# Designing a minibinder against an archaeal IS1 transposase

IS1 transposase sequence: MGIRKKKQKNVDGGDGNDDRQGDCWVYIAKKADTKLHLAHSTGKRVQATADKLMKTVRKRGKKPTEDEKATFTSDGNVQYTSAILENFDVETINYGQLVKEREGGRVVGKTRTIIFGEVDDVDIDTVYIERYNLTLRHGISRLVRKSLCFSKCKEMLDNHLDVYQCYNNLIRVNSALTIKTEKGEKNIVRTPCIAESITDHIWTWEELLMFKIVPTIN

Starting minibinder sequence: DMEEFEKLIDKEIEKIKENGENSEDKLKEFIKFLKSPEFKEMFKKFFNDDEDFIAFISFILFELGL

Modelled complex:
């Protein structure tokens, strides 16, 4: 099983099957401007899973202050409000929900609701939170060559997401981050970690794997 | 064929488990295997997707306890 370019579950009402084998949900926190995969949490669609996500965001992110607030955006899941308050002071955050309105399975509108502070349309320094149901798509990595598939175990899913996070942040060039240059010059390609100034280069798989041995970088 | 590739992978996992004394040694052996011509040729025959490679890496790390 793996995280693919095509999400395993249609986010907004594709097949309407939240209740099939839907005990495995992935919550992902990403920075909107740099596409950085900041944190993830897996589990059932319950408060504990959302709380764990926000605890990880608190540990990894810059600590917000009243003068430099953190901004969060999510879908309308009620669990995020209390998860955010459990991990951050309300005076140091802005939080809004973007709820998609549907008619016959189609998105016909979007309603933004401000829960805390102020949320504007600019995505700079905004952390957005998404969630996905993986039960329909787990185990469909083509490498899953049936004898190598392990996506049915939560531990293996968590490990897979950790590797995917590193790949997304350090190795995979994201076209949305490409800096356009003048005609006749090469565009500058970037990864999320380059865009965050965490590293100055695109990592290789060898570099990533060896980093696990030498704990000198975050 | 895919069964031959799976046998190659199983054999390498067992070799690393038996020979590696610690996580660093296991990782070095794994990286050495990833660079080997035998692995590259077989992996290329069956997969050309980065997602397949991520799943493979994740599986091996899990099997090795890394």
């Amino acid at each position: 099983m793996g995280i693919r370019k095509k999400k395993q579950k249609n986010v907004d009402g594709g097949d309407g099957n939240d209740d099939r084998q839907g005990d495995c949900w992935v919550y992902i926190a990403k920075k909107a401007d740099t596409k950085l995969h900041l944190a993830h949490s897996t589990g059932k669609r319950v408060q504990a899973t959302a709380d764990k996500l926000m605890k990880t965001v608190r540990k990894r992110g810059k600590k917000p202050t009243e003068d430099e607030k953190a901004t969060f955006t999510s879908d309308g899941n009620v669990q995020y409000t209390s998860a955010i308050l459990e991990n951050f002071d309300v005076e140091t955050i802005n939080y809004g929900q973007l709820v998609k309105e549907r008619e016959g399975g189609r998105v016909v509108g979007k309603t933004r609701t401000i829960i805390f502070g102020e949320v504007d349309d600019v995505d700079i320094d905004t952390v957005y939170i998404e969630r996905y149901n993986l039960t329909l798509r787990h185990g469909i990595s083509r490498l899953v060559r049936k004898s190598l598939c392990f996506s049915k175990c939560k531990e293996m899913l968590d490990n897979h997401l950790d590797v995917y996070q590193c790949y997304n942040n350090l190795i995979r060039v994201n076209s949305a981050l490409t800096i356009k240059t003048e005609k006749g010059e090469k565009n500058i390609v970037r990864t999320p970690c380059i865009a965050e100034s965490i590293t100055d280069h695109i990592w290789t798989w060898e570099e990533l794997l060896m980093f696990k041995i030498v704990p000198t970088i975050n | 064929d895919m069964e031959e590739f799976e046998k190659l992978i199983d054999k390498e996992i067992e070799k690393i488990k038996e020979n590696g004394e610690n996580s660093e040694d296991k990782l070095k052996e794994f990286i050495k295997f990833l660079k080997s011509p035998e692995f590259k040729e077989m992996f290329k025959k069956f997969f050309n997707d980065d997602e397949d490679f991520i799943a493979f890496i994740s599986f091996i790390l899990f099997e090795l306890g890394l």

All structures here are models, and every effect on binding is a computed estimate that no experiment has tested.

## The binder's helices 2 and 4

How does the starting binder respond to K35D in helix 2 and E51Y in helix 4? The variant underperforms in silico. K35 forms a salt bridge with the target's E206, which the like-charged aspartate cannot keep. Y51 gains contact with the target's Y132, apparently too little to compensate. (Throughout, residues numbered above 66 belong to the target.)

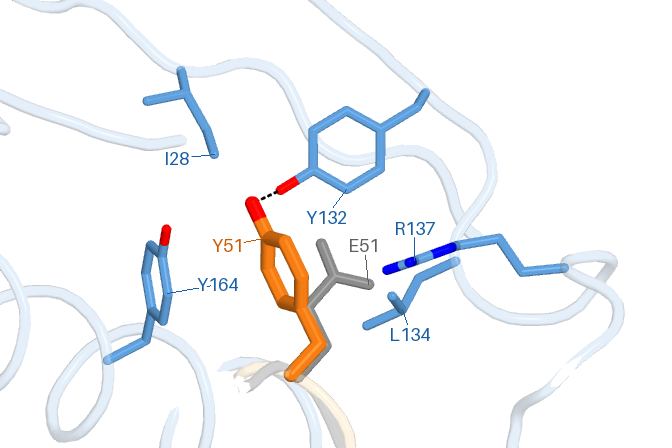
E51Y near the target's Y132 and Y164, with the old side chain gray, the new one orange and target residues blue. In every panel, a dashed line is a polar contact in that particular model; the text follows the consensus of the predictions, so the two can differ.

What does I54V do in helix 4? It comes out ahead in the prediction and becomes the best design so far. Valine keeps isoleucine's contacts with V163, Y164, Y167 and W205, while the binder's S58 now reaches V163. One carbon fewer may let the helix settle closer to this largely aromatic patch.

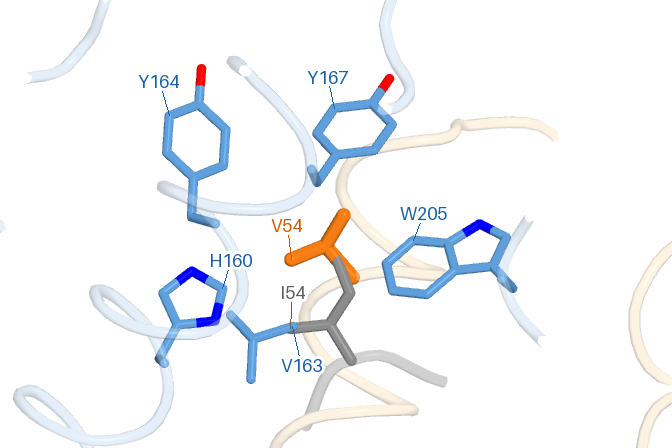
I54V among the target's H160, V163, Y164, Y167 and W205.

Building on V54, what follows from K28N, K35R and E63D? The result is a predicted loss. R35 preserves the salt bridge to E206, but N28 only grazes M210, and D63 gives up glutamate's hydrogen bond to S147. The shorter side chains may simply lack reach.

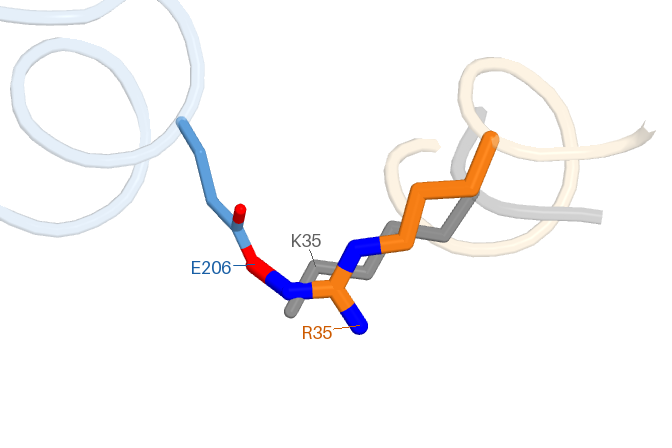
K35R beside the target's E206.

How does V54H compare with valine? It falls far behind in the prediction. Histidine still meets Y164, Y167 and W205 but leaves V163, the binder shifts, and its D50 loses a hydrogen bond to Y167. A polar ring seems a poor fit where a compact hydrocarbon sits well.

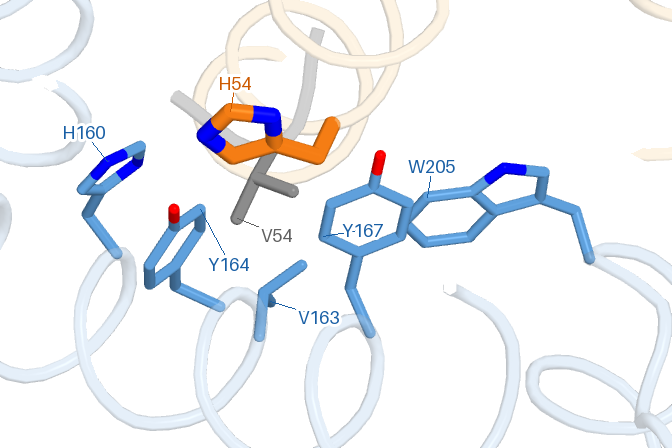
V54H with the target's V163, Y164, Y167 and W205.

What about A55G, one residue along? The prediction is essentially unchanged, so alanine stays. A55 only brushes H160, and glycine brushes H160 and I140, so the methyl group appears to add little in this design.

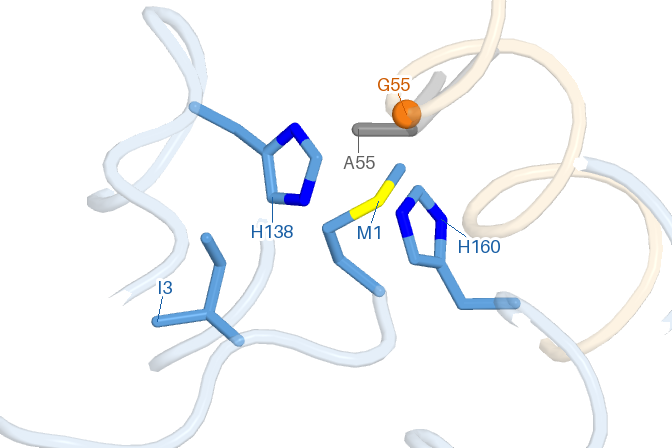
A55G near the target's H138 and H160.

What happens with E6F in helix 1 plus V54Y? The pair underperforms in silico. F6 lies against R142, L143 and K146 but cannot form glutamate's salt bridge to R142. Y54 keeps valine's partners and adds H160, yet the binder's D50 again loses its bond to Y167. Crowding by the ring and loss of the charge are both plausible causes.

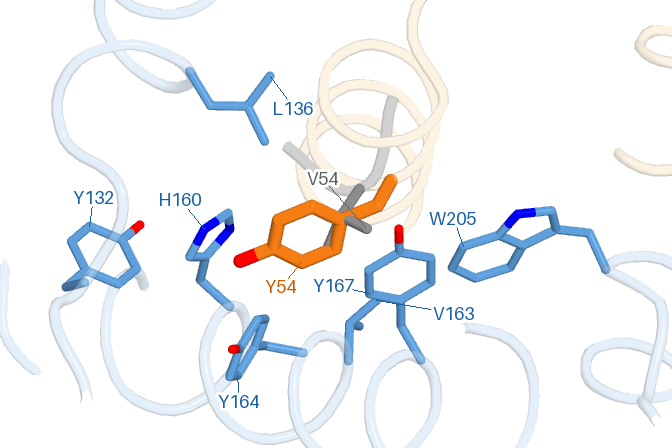
V54Y among the target's H160, V163, Y164, Y167 and W205.

## Along helix 4

How do D50E and F62L fare together? They bring a predicted gain, and both are carried forward. The longer E50 still rests on Y167 but hydrogen-bonds to W205 instead. L62 retains E155 and M156 while exchanging K152 for L148, a natural nonpolar partner. The binder's S58 also gains a backbone hydrogen bond to N159. Neither edit can be credited alone.

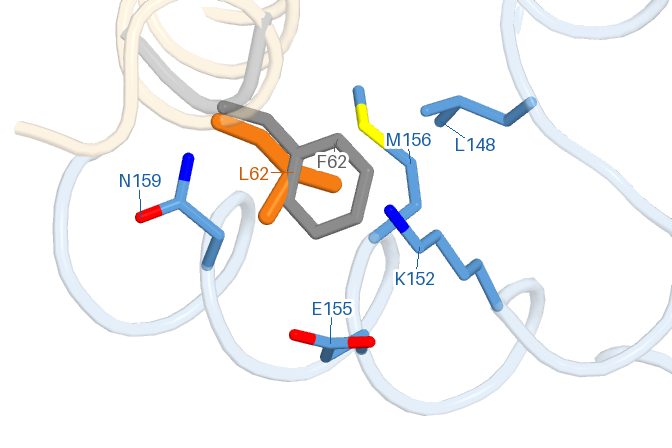
F62L with the target's L148, K152, E155, M156 and N159.

What comes of adding D10E, F53L and S58A? This variant outperforms in silico and is now the best design so far. E10 keeps the salt bridge to K146, and L53 stays on W205. A58 retains the backbone bond to N159 and now nestles against that residue as well as H160 and V163. Elsewhere in the binder, E6 gains a salt bridge to K146 and F47 reaches R137, though E51 loses hydrogen bonds to N133 and Y164. A closer overall fit may explain the gain.

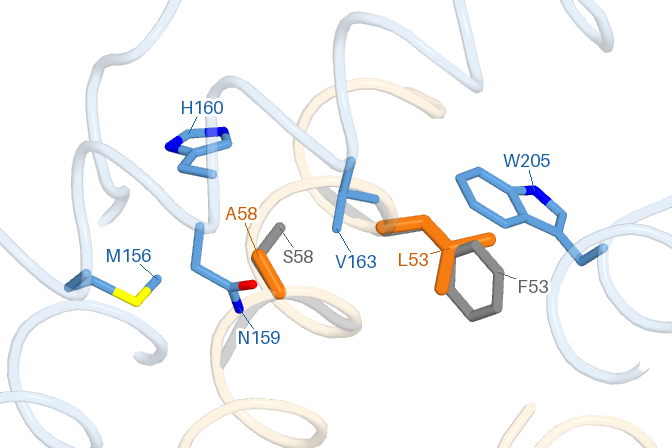
S58A and F53L with the target's N159, H160, V163 and W205.

## Helices 1 to 3 and their neighbors

What is the effect of L27Q and K28R in helix 2? They come out behind in the prediction. R28 lies on M210 as lysine does, but Q27 loses leucine's packing against L209 and I213 and makes only glancing contacts. A polar amide probably suits this hydrophobic surface poorly.

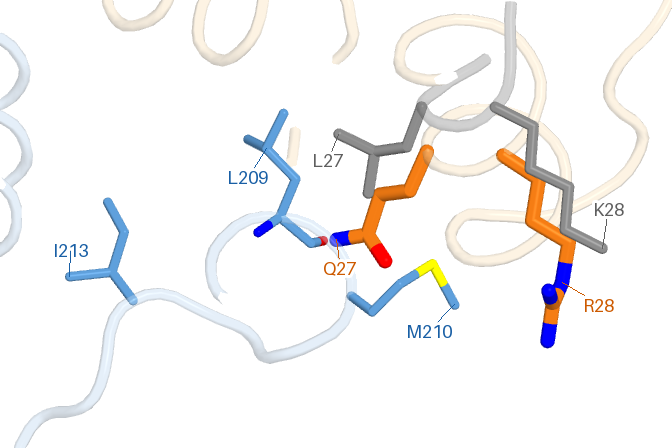
L27Q and K28R facing the target's L209, M210 and I213.

Where do E6N and E51D leave the design? They give a predicted loss. D51 keeps contact with Y164, adds a hydrogen bond to it and reaches T135. However, the short, neutral N6 gives up the salt bridges to R142 and K146 and the packing on L143, which likely outweighs those additions.

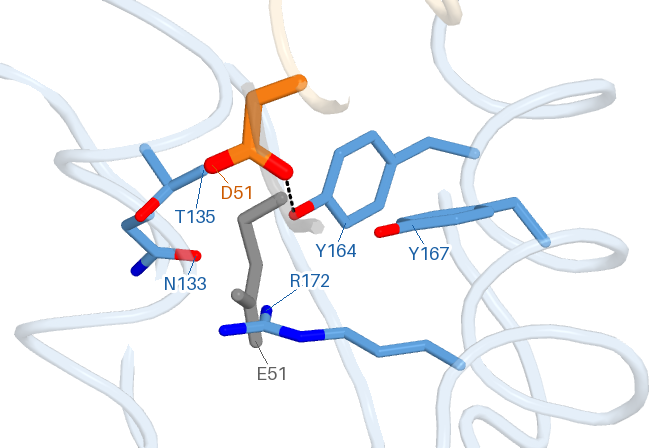
E51D near the target's T135, Y164 and Y167.

Does P37K in helix 3 change anything? The variant is about level in silico and is not kept. Neither proline nor lysine holds a steady contact with the target. Elsewhere, the binder's E51 gains a hydrogen bond to Y164 and its F47 leaves R137, with no clear net effect.

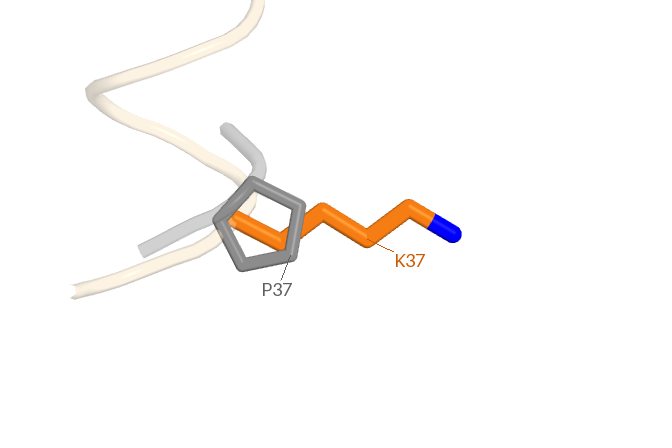
P37K, with no target residue near enough to draw.

How do E10A, I31M and L34I perform? Together they underperform in silico. Alanine cannot make E10's salt bridge to K146. M31 keeps E206 and L209 but loses M210, and I34 drops leucine's faint contact with L209. Each edit removes something, so the cost cannot be assigned to one.

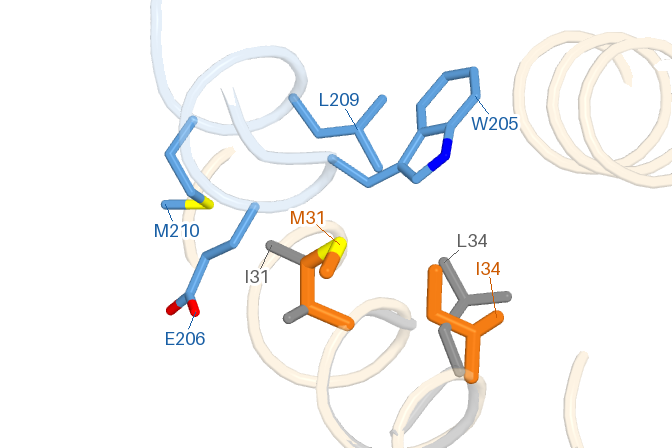
I31M and L34I near the target's E206, L209 and M210.

What if E6R accompanies K35R? The prediction shows a loss. R35 again pairs with E206, whereas R6 has none of glutamate's contacts with R142, L143 and K146, and the binder's E10 loses its salt bridge too. Repulsion between R6 and this basic patch is a reasonable inference.

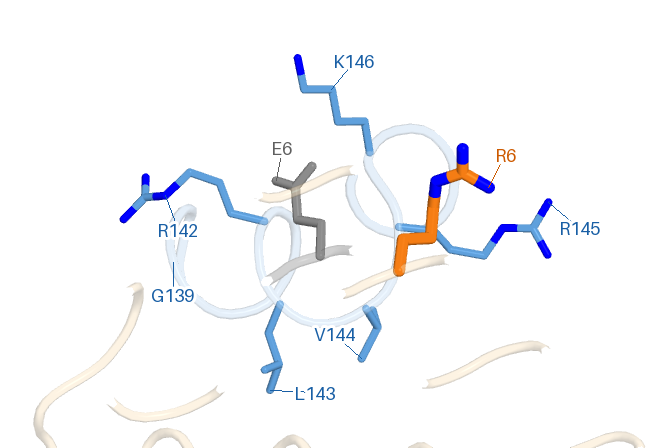
E6R with the target's R142, L143 and K146.

What does S23K do in helix 2? It makes no real difference in the prediction, and serine remains. S23 has no lasting target contact and lysine merely skims I213, consistent with a position at the edge of the interface.

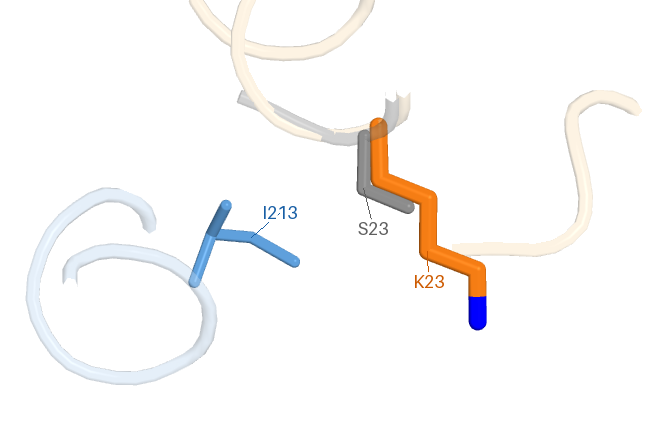
S23K beside the target's I213.

## Helix 4 and the surrounding contacts

How does the design take N48P in the loop, with A55V and F56Y in helix 4? It comes out behind in the prediction. P48 loses a light touch on R137, V55 trades I140 for G139 while keeping H160, and Y56 moves onto L143. The binder's E51 gains contacts, including a salt bridge to R172, but its M2 leaves G139, and its E6 and I9 leave L143. The added bulk may be displacing helix 1.

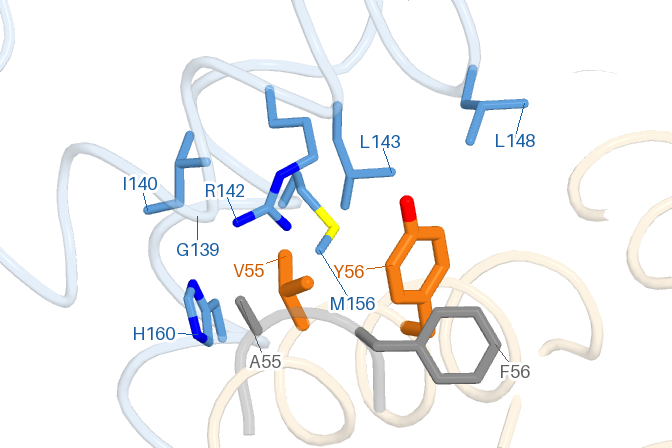
A55V and F56Y with the target's G139, I140, L143 and H160.

What results from E6Q, L27Y and F59E? The variant underperforms in silico. Q6 forfeits glutamate's salt bridges, and Y27 swaps L209 for K212 while staying on I213. F59 covers L143, V144, S147 and M156; E59 keeps only V144 and adds a hydrogen bond to S141. The binder also shifts, perhaps partly because a charge now occupies a mostly nonpolar site.

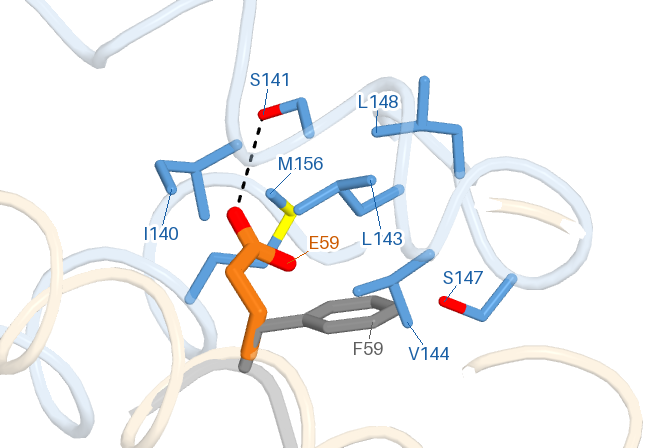
F59E among the target's S141, L143, V144, S147 and M156.

And how do F30Y, I31A and F59Y compare? They produce a predicted loss. Y30 stays on L209, and Y59 keeps phenylalanine's partners while hydrogen-bonding to S147 and the L143 backbone. A31, though, scarcely reaches E206, L209 and M210. That lost packing is the most visible cost, although the tyrosines are not tested separately.

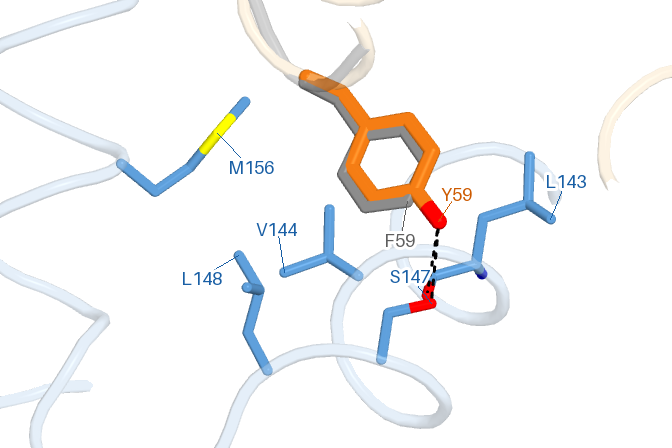
F59Y with the target's L143, V144, S147 and M156.

What happens with F46K in helix 3, plus E51G and L62K? The predicted loss is large. K46 loses a slight contact with R137, and G51 no longer lies against Y164. K62 forms a salt bridge with E155 but abandons L148 and M156. The binder's E6–K146 and E50–W205 bonds to the target also disappear. The new charge pair seems a poor exchange for this much packing and bonding.

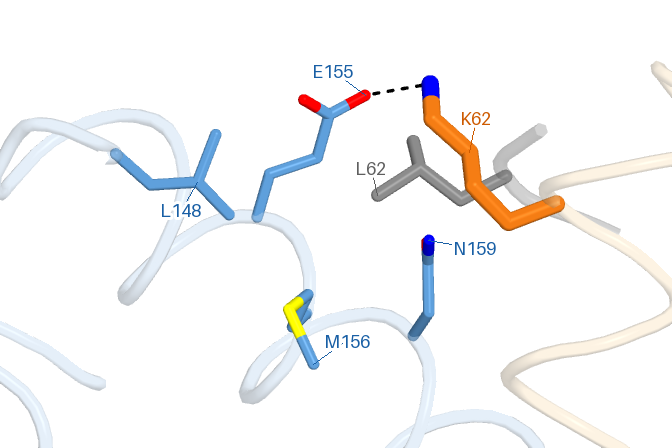
L62K with the target's L148, E155 and M156.

## The whole interface

The best design overall carries D10E, D50E, F53L, I54V, S58A and F62L. It far outperforms the start in silico, and its interface is modeled with confidence.

Final sequence: DMEEFEKLIEKEIEKIKENGENSEDKLKEFIKFLKSPEFKEMFKKFFNDEEDLVAFIAFILLELGL

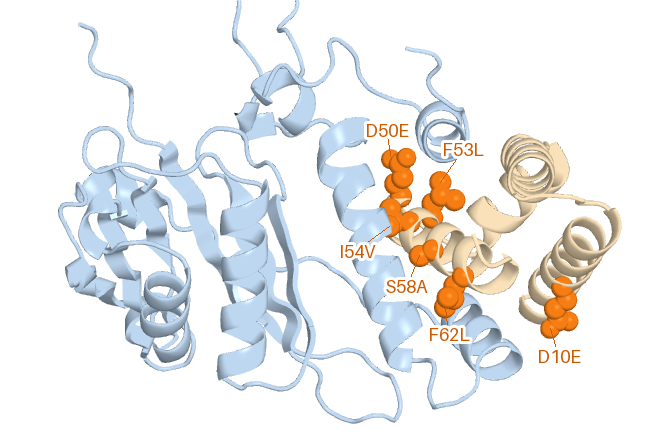
The final complex, with the target pale blue, the binder pale orange and side chains that differ from the start as orange spheres.

The predictions favor a nonpolar face on the binder's helix 4. The clearest case, tested by single edits, is a compact valine at 54 against V163, Y164, Y167 and W205. Other preferences are less certain, since they rest on combined edits or contacts alone. L53 and I57 meet W205, which also hydrogen-bonds to E50. Small alanines fit at 55 and 58 beside H160, F59 covers L143, V144 and M156, and L62 joins L148 and M156. Hydrophobic L27, F30 and I31 in helix 2, together with L61, cover the target's L209, M210 and I213.

Around this core, the models favor complementary charges: binder glutamates at 6 and 10 facing R142 and K146, D52 facing R137, and a basic residue at 35 facing E206. Binder positions 23 and 37 appear tolerant. The predictions argue against rings at 54, polar or charged replacements at 27, 59 and 62, shrinking 31, and removing or reversing the charges at 6, 10 and 35. A new hydrogen bond or salt bridge is no guarantee of a predicted gain when packing is lost alongside it.